Side-chain swaps in a nanobody against the exodeoxyribonuclease 7 small subunit

The site on the exodeoxyribonuclease 7 small subunit posed a problem of mixed chemistry. Its helices placed leucines, a valine and a tryptophan close to several glutamates, so a binder had to cover nonpolar surface while accommodating charged groups that are costly to strip of water. All structures and binding effects here were computed, and are plausible estimates rather than measurements.

Target sequence: MPKPSQSSPPASSDPNADVAALGYEEARDELVTVVARLEAGAATLEESLALWERGEALATRCQEWLDGARERLSAVRDTAARTTDTTDDDEEIR

Starting nanobody: QVQLQESGGGLVQPGGSLRLSCIASGRTSEQDFMGWFRQVPGKERTFVSGIFGSLVFSYYVNSVKGRFTISRDRAKNTVYLQMNSLKPEDTAVYYCAAYVKEESKEYWGQGTQVTVSS

Predicted starting complex, target first:
């Protein structure tokens, strides 16, 4: 059994492995589609569970993008404010 | 080894309200999916409402939008379904479901009967 060497065949059997490569807009757009499928009520039990899992992966991806962007924006503002303060001192220090 | 316990079902008149609760115990994580399905005799369980744990984003089958509200208390690992403006068509056995991603396995509660009738 399993787990380690038994997986030598296909590169991945996770149907949601591709989500990690999606950009924000791609993930958001597919999430909207997943939600629409669930809300229509036509999905079988198995489809609903698969859509649930896919939707959670997409939502997590969207959140990762948003969190990363906020962190980078905050860092740029702090650095810009720091640089301005240094410029005001106008000493060739640093 | 997840156990789900539902409560809150019962008999109610059309236009009334009920609140279902589902407490999950055992090995669950904040990334596990939780939601509600319902079953009318002779038919398969169908989706009612669910919530994405990572974003606390809720969604509903169209026939219940505006009337049902799902919410989650992550600290208590409990999901609630507030059902307002109930209609006879909402009569069904309601099941709480959880999908434990780490195990790739779904778990179901015992079901709670909701009957909307004069």
């Amino acid at each position: 059994m399993p787990k380690p060497s038994q997986s030598s065949p296909p590169a991945s059997s996770d149907p949601n492995a591709d989500v990690a490569a999606l950009g924000y807009e791609e993930a958001r757009d597919e999430l909207v589609t997943v939600v629409a499928r669930l809300e229509a009520g036509a999905a079988t039990l198995e489809e609903s569970l698969a859509l649930w899992e896919r939707g959670e992966a997409l939502a997590t991806r969207c959140q990762e993008w948003l969190d990363g962007a906020r962190e980078r924006l905050s860092a740029v503002r702090d650095t810009a404010a720091r640089t301005t303060d240094t410029t005001d001192d106008d000493e060739e220090i640093r | 080894q997840v156990q789900l316990q539902e409560s809150g079902g019962g008999l109610v008149q059309p236009g009334g309200s009920l609140r279902l609760s589902c407490i999950a115990s055992g090995r669950t994580s904040e990334q596990d999916f939780m939601g509600w399905f319902r079953q009318v005799p002779g038919k398969e369980r169908t989706f009612v409402s669910g919530i994405f744990g990572s974003l606390v984003f809720s969604y509903y089958v169209n026939s219940v939008k505006g009337r049902f509200t799902i919410s989650r208390d992550r600290a208590k690992n409990t999901v609630y379904l507030q059902m307002n403006s109930l209609k006879p068509e909402d009569t069904a056995v309601y099941y709480c479901a959880a999908y434990v991603k780490e195990e790739s396995k779904e778990y179901w509660g015992q079901g709670t009967q909701v009957t909307v009738s004069s």

Residues were numbered sequentially along each chain, not by an antibody scheme. Every swap was made in the nanobody, and each step was compared with the template, the best design up to that point.

In the first step, F33A was predicted to be strongly favorable for binding. The CDR1 phenylalanine had lain against target W52, E53 and E56; alanine kept W52 and E56 but no longer reached E53. Elsewhere, binder E44 met target L45, while binder Y59 lost its packing on target E39. The rigid ring had probably fitted poorly between the tryptophan and the acids. This variant became the template.

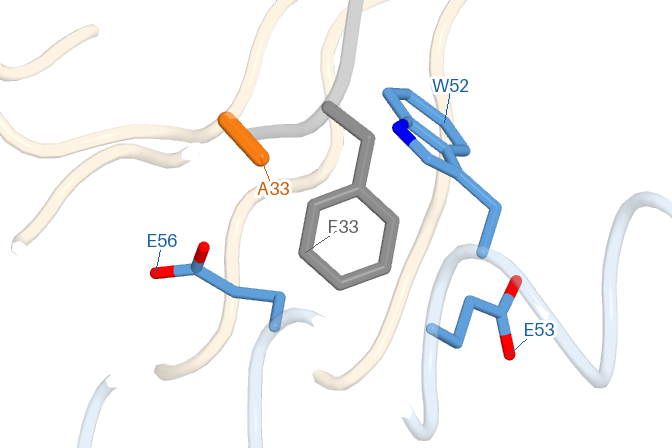
F33A beside target W52, E53 and E56, with the old side chain gray, the new one orange and target residues blue. In every panel, a dashed line is a polar contact in that particular model; a bond that most other predictions lack is treated as absent in the text.

Applied to that template, G53S in CDR2 was predicted to be beneficial. Serine retained glycine's backbone hydrogen bond to target E56 and added one from its hydroxyl. Binder L55 gained contact with target C62, and binder S54 lost a hydrogen bond to target T60. The gain may have come from replacing a flexible glycine and steadying the loop, and not necessarily from the extra bond. The swap was carried forward.

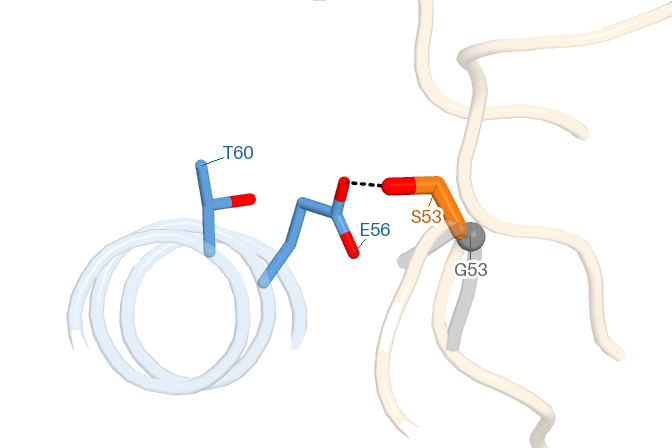
G53S with target E56 and T60.

The binder with F52N and S53G was a far weaker predicted hit than the template, and could not be placed reliably on the target. Binder F52 had covered target L31, V35, G55, E56 and A59. Because S53G merely undid the previous step, F52N alone separated this variant from an earlier design that bound in the model. A small polar amide was presumably a poor cover for that largely nonpolar patch. Both swaps were dropped.

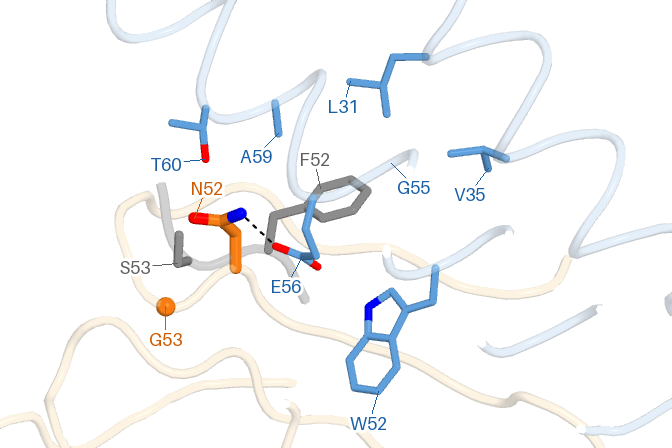
F52N and S53G with target L31, V35, W52, G55, E56, A59 and T60.

A98K in CDR3 yielded a binder computed to be equivalent to the template. Alanine and lysine each only grazed target W52, and the added charge found no acidic partner on the target. The template was unchanged.

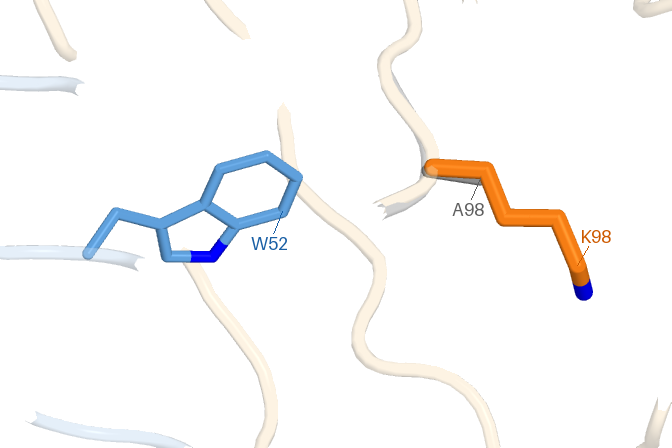
A98K with target W52.

With G35L and S54G, predicted binding weakened sharply, and no dependable pose emerged. Binder G35 in CDR1 had lain at the edge of target W52, and binder S54 in CDR2 had rested on target Q63. Leucine may have crowded the tryptophan, or glycine may have loosened the loop, but the effects could not be separated. Neither swap was kept.

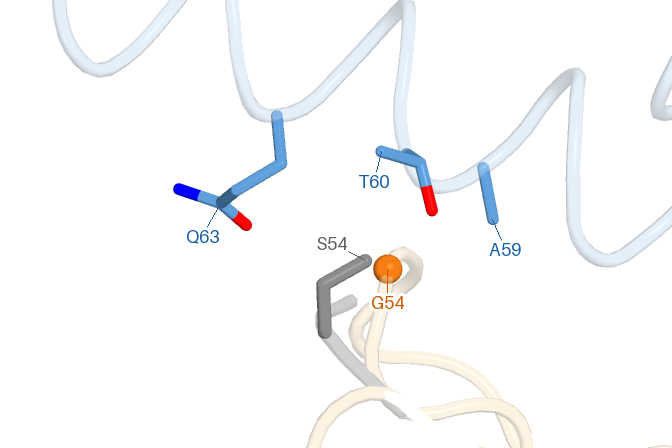
S54G laid onto the earlier design's pose, with target A59, T60 and Q63.

Y59K in CDR2 was strongly unfavorable in the prediction. Tyrosine had packed against target V35 and L38 and hydrogen-bonded to target W52, whereas lysine kept only V35. Binder F52 also shifted, leaving target L31 and A59 for W52, and binder S54 moved from target Q63 to T60. A flexible cation apparently could not replace a ring that offered both nonpolar surface and a well-placed hydroxyl, even near target E39. Tyrosine stayed.

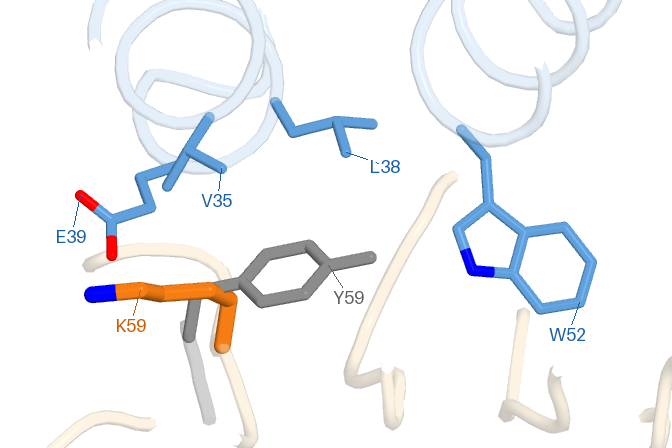
Y59K with target V35, L38, E39 and W52.

M34V in CDR1 was predicted to be neutral for binding. Both residues made only glancing contact with target W52, consistent with a side chain that mainly faces the nanobody's own core. The swap was not adopted.

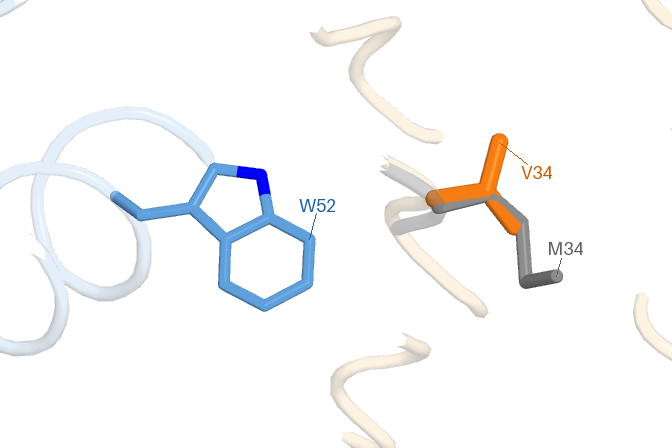
M34V with target W52.

The binder with D32L and S54A was a stronger predicted hit than the template. Position 32 in CDR1 had no persistent target contact before or after. Alanine at 54 kept serine's contact with target Q63 and added target A59, while binder Y59 gained packing against target W52. A methyl group may have suited that spot, and removing an aspartate may have eased repulsion from the acidic target, but neither swap was tested alone. Both entered the template.

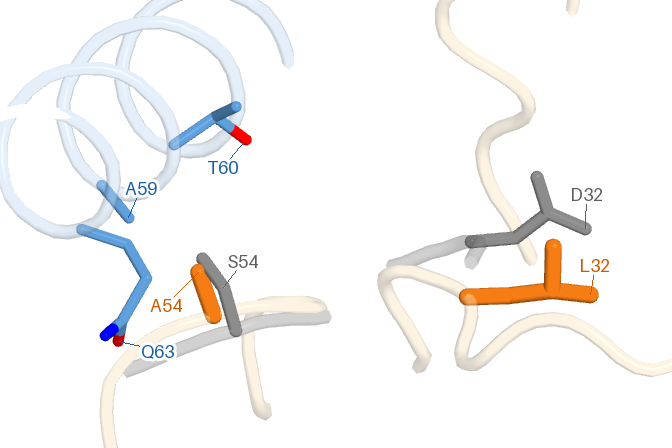
S54A and D32L with target A59, T60 and Q63.

F52K yielded a much looser binder in the model. Phenylalanine had spanned target L31, V35, W52, G55, E56 and A59, but lysine held only E56 and A59, and binder Y59 lost its packing on target W52. Together with the asparagine result, this suggested that the position needed a broad nonpolar face, which a charge near E56 could not replace. Phenylalanine was retained.

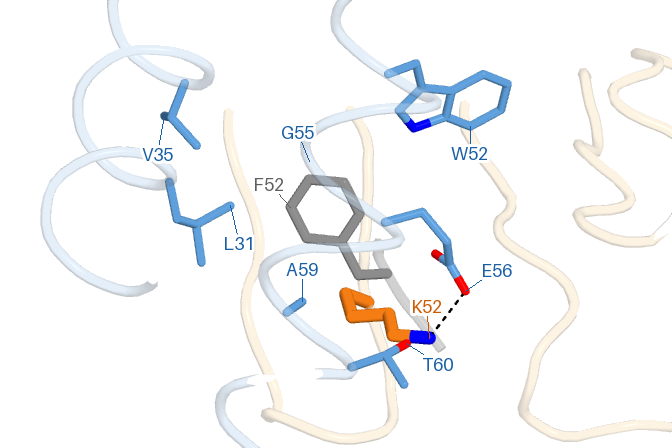
F52K with target L31, V35, W52, G55, E56, A59 and T60.

With K101L in CDR3, predicted binding held steady. Leucine kept lysine's contact with target A57 and extended to T60. In CDR2, however, binder A54 lost target A59, and binder L55 lost both its packing and its backbone hydrogen bond with target Q63. Gains and losses may have cancelled, and the template stood.

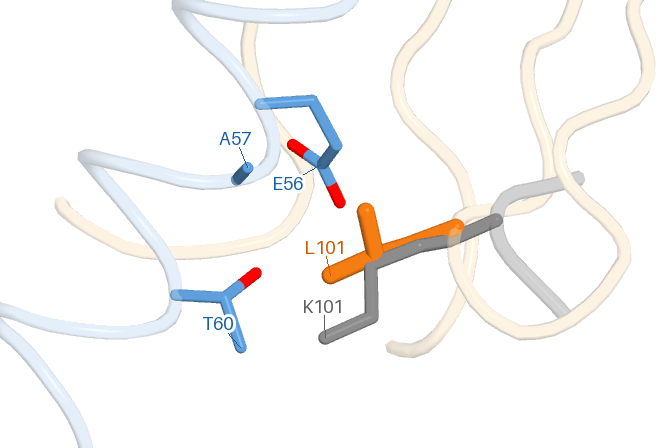
K101L with target E56, A57 and T60.

S104N in CDR3 had no appreciable effect on computed binding. Serine had made no lasting target contact, and asparagine merely brushed target P15 and E53, while binder A54 lost target A59. The position seemed too peripheral to matter much, and serine was kept.

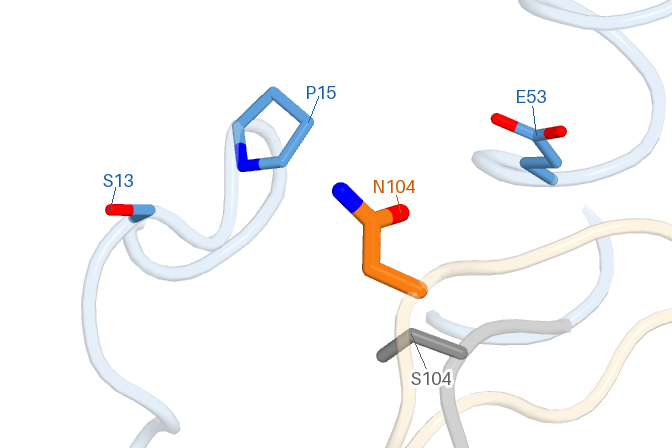
S104N with target S13, P15 and E53.

Applied together, S53T and A97M were predicted to be detrimental. Threonine preserved serine's hydrogen bonding to target E56, and methionine, like alanine, lay against target W52 from CDR3. Around them, binder F37 slid from target L49 to S48, binder F57 lost target L31, and binder Y59 lost its packing on W52. The longer methionine may have pushed the surfaces out of register, although threonine could also have contributed. The pair was discarded.

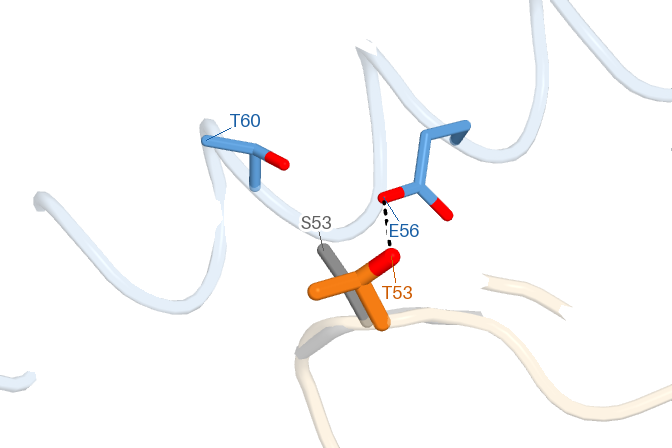
S53T with target E56 and T60.

The binder with Y99F was a comparable predicted hit to the template. Either CDR3 ring packed against target W52, E53 and E56, so the hydroxyl appeared dispensable. A close approach between the like charges of binder E106 and target E53 disappeared without evident benefit. The swap was not taken up.

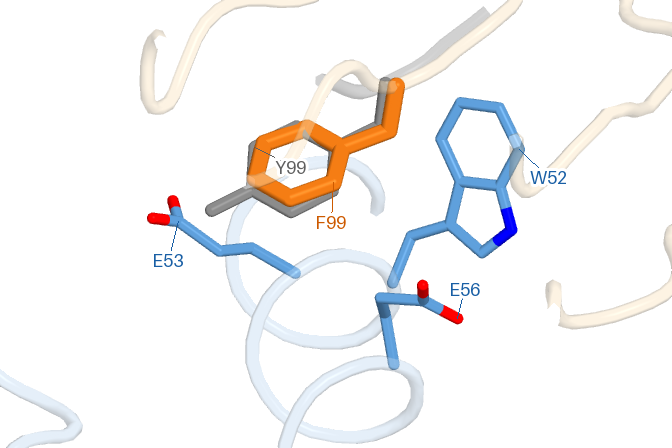
Y99F with target W52, E53 and E56.

M34L yielded a binder expected to match the template. Leucine, like methionine and valine, scarcely reached target W52, which suggested that these nonpolar side chains were interchangeable here. Methionine remained.

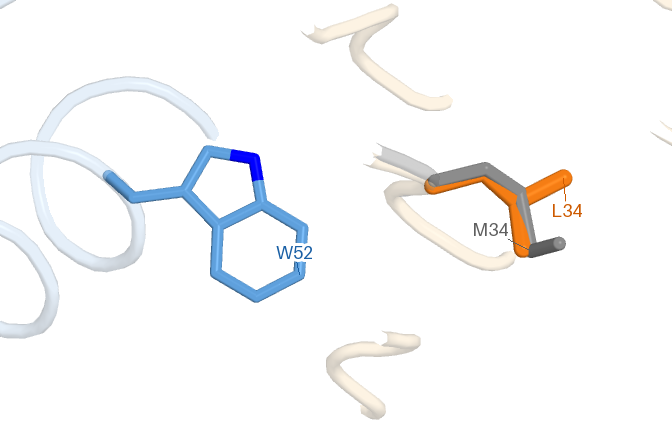
M34L with target W52.

With A33L, modelled binding was essentially unchanged. Leucine touched target W52 and E56 as alanine had, while binder Y99 lost those same residues and binder F57 lost target L31. The position thus had room for an aliphatic side chain, suggesting that the trouble with the original phenylalanine lay in its larger, rigid ring. Alanine was kept.

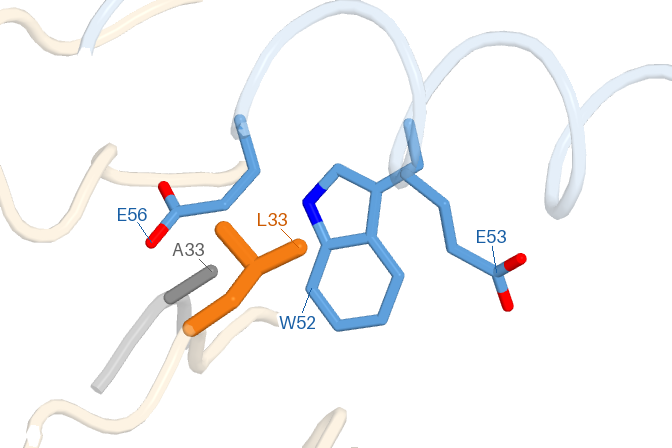
A33L with target W52, E53 and E56.

S53V had no clear effect on predicted binding. Valine kept the backbone hydrogen bond to target E56 but could not make the side-chain one. Packing was also lost between binder A33 and target W52, binder F57 and target L31, and binder Y59 and target E39. The contacts did not explain the tolerance, but it implied that the hydroxyl was not essential. Serine stayed in the template.

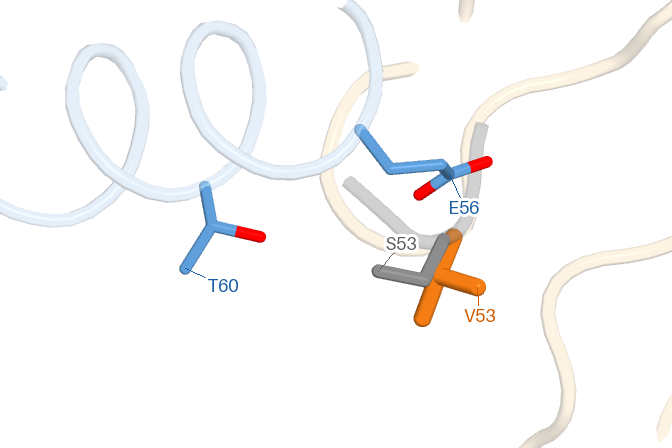
S53V with target E56 and T60.

The best design overall carried D32L, F33A, G53S and S54A. It was predicted to bind far better than the starting nanobody, with a confidently modelled interface.

Final nanobody: QVQLQESGGGLVQPGGSLRLSCIASGRTSEQLAMGWFRQVPGKERTFVSGIFSALVFSYYVNSVKGRFTISRDRAKNTVYLQMNSLKPEDTAVYYCAAYVKEESKEYWGQGTQVTVSS

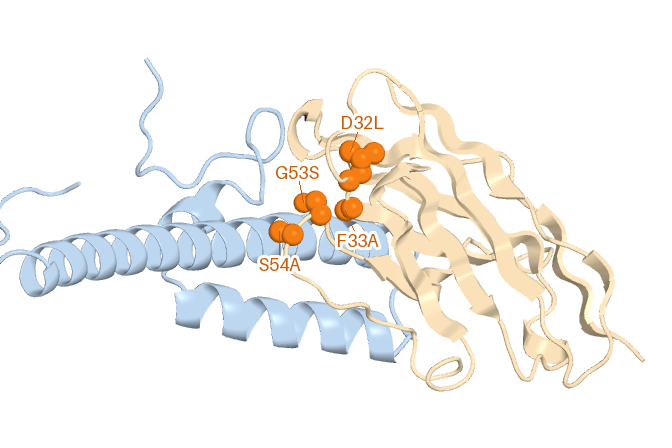
The final complex, with the target pale blue, the binder pale orange and side chains that differ from the start as orange spheres.

Taken together, the predictions favored a binder that covered the nonpolar surface around target W52 without crowding it. CDR2 carried the most sensitive contacts, with phenylalanine at binder position 52 over target L31, V35 and A59, and tyrosine at 59 packing on target V35 and L38 while hydrogen-bonding to W52. Position 53 did best with serine or valine, its backbone bonded to target E56, and position 33 with alanine or leucine. Either tyrosine or phenylalanine served at 99, and alanine at 54 was favored in combination with leucine at 32. Binder F37, F47 and W108 covered the target's leucines, and binder N62 and K65 engaged target E39, although these framework positions were never varied.

The predictions disfavored asparagine or lysine at binder position 52, lysine at 59 and phenylalanine at 33. They also cautioned against enlarging G35 or A97 next to the target's tryptophan, though only on the evidence of paired swaps. Despite the target's acidity, no introduced lysine improved predicted binding, and the swaps tried at 34, 98, 101 and 104 made little difference.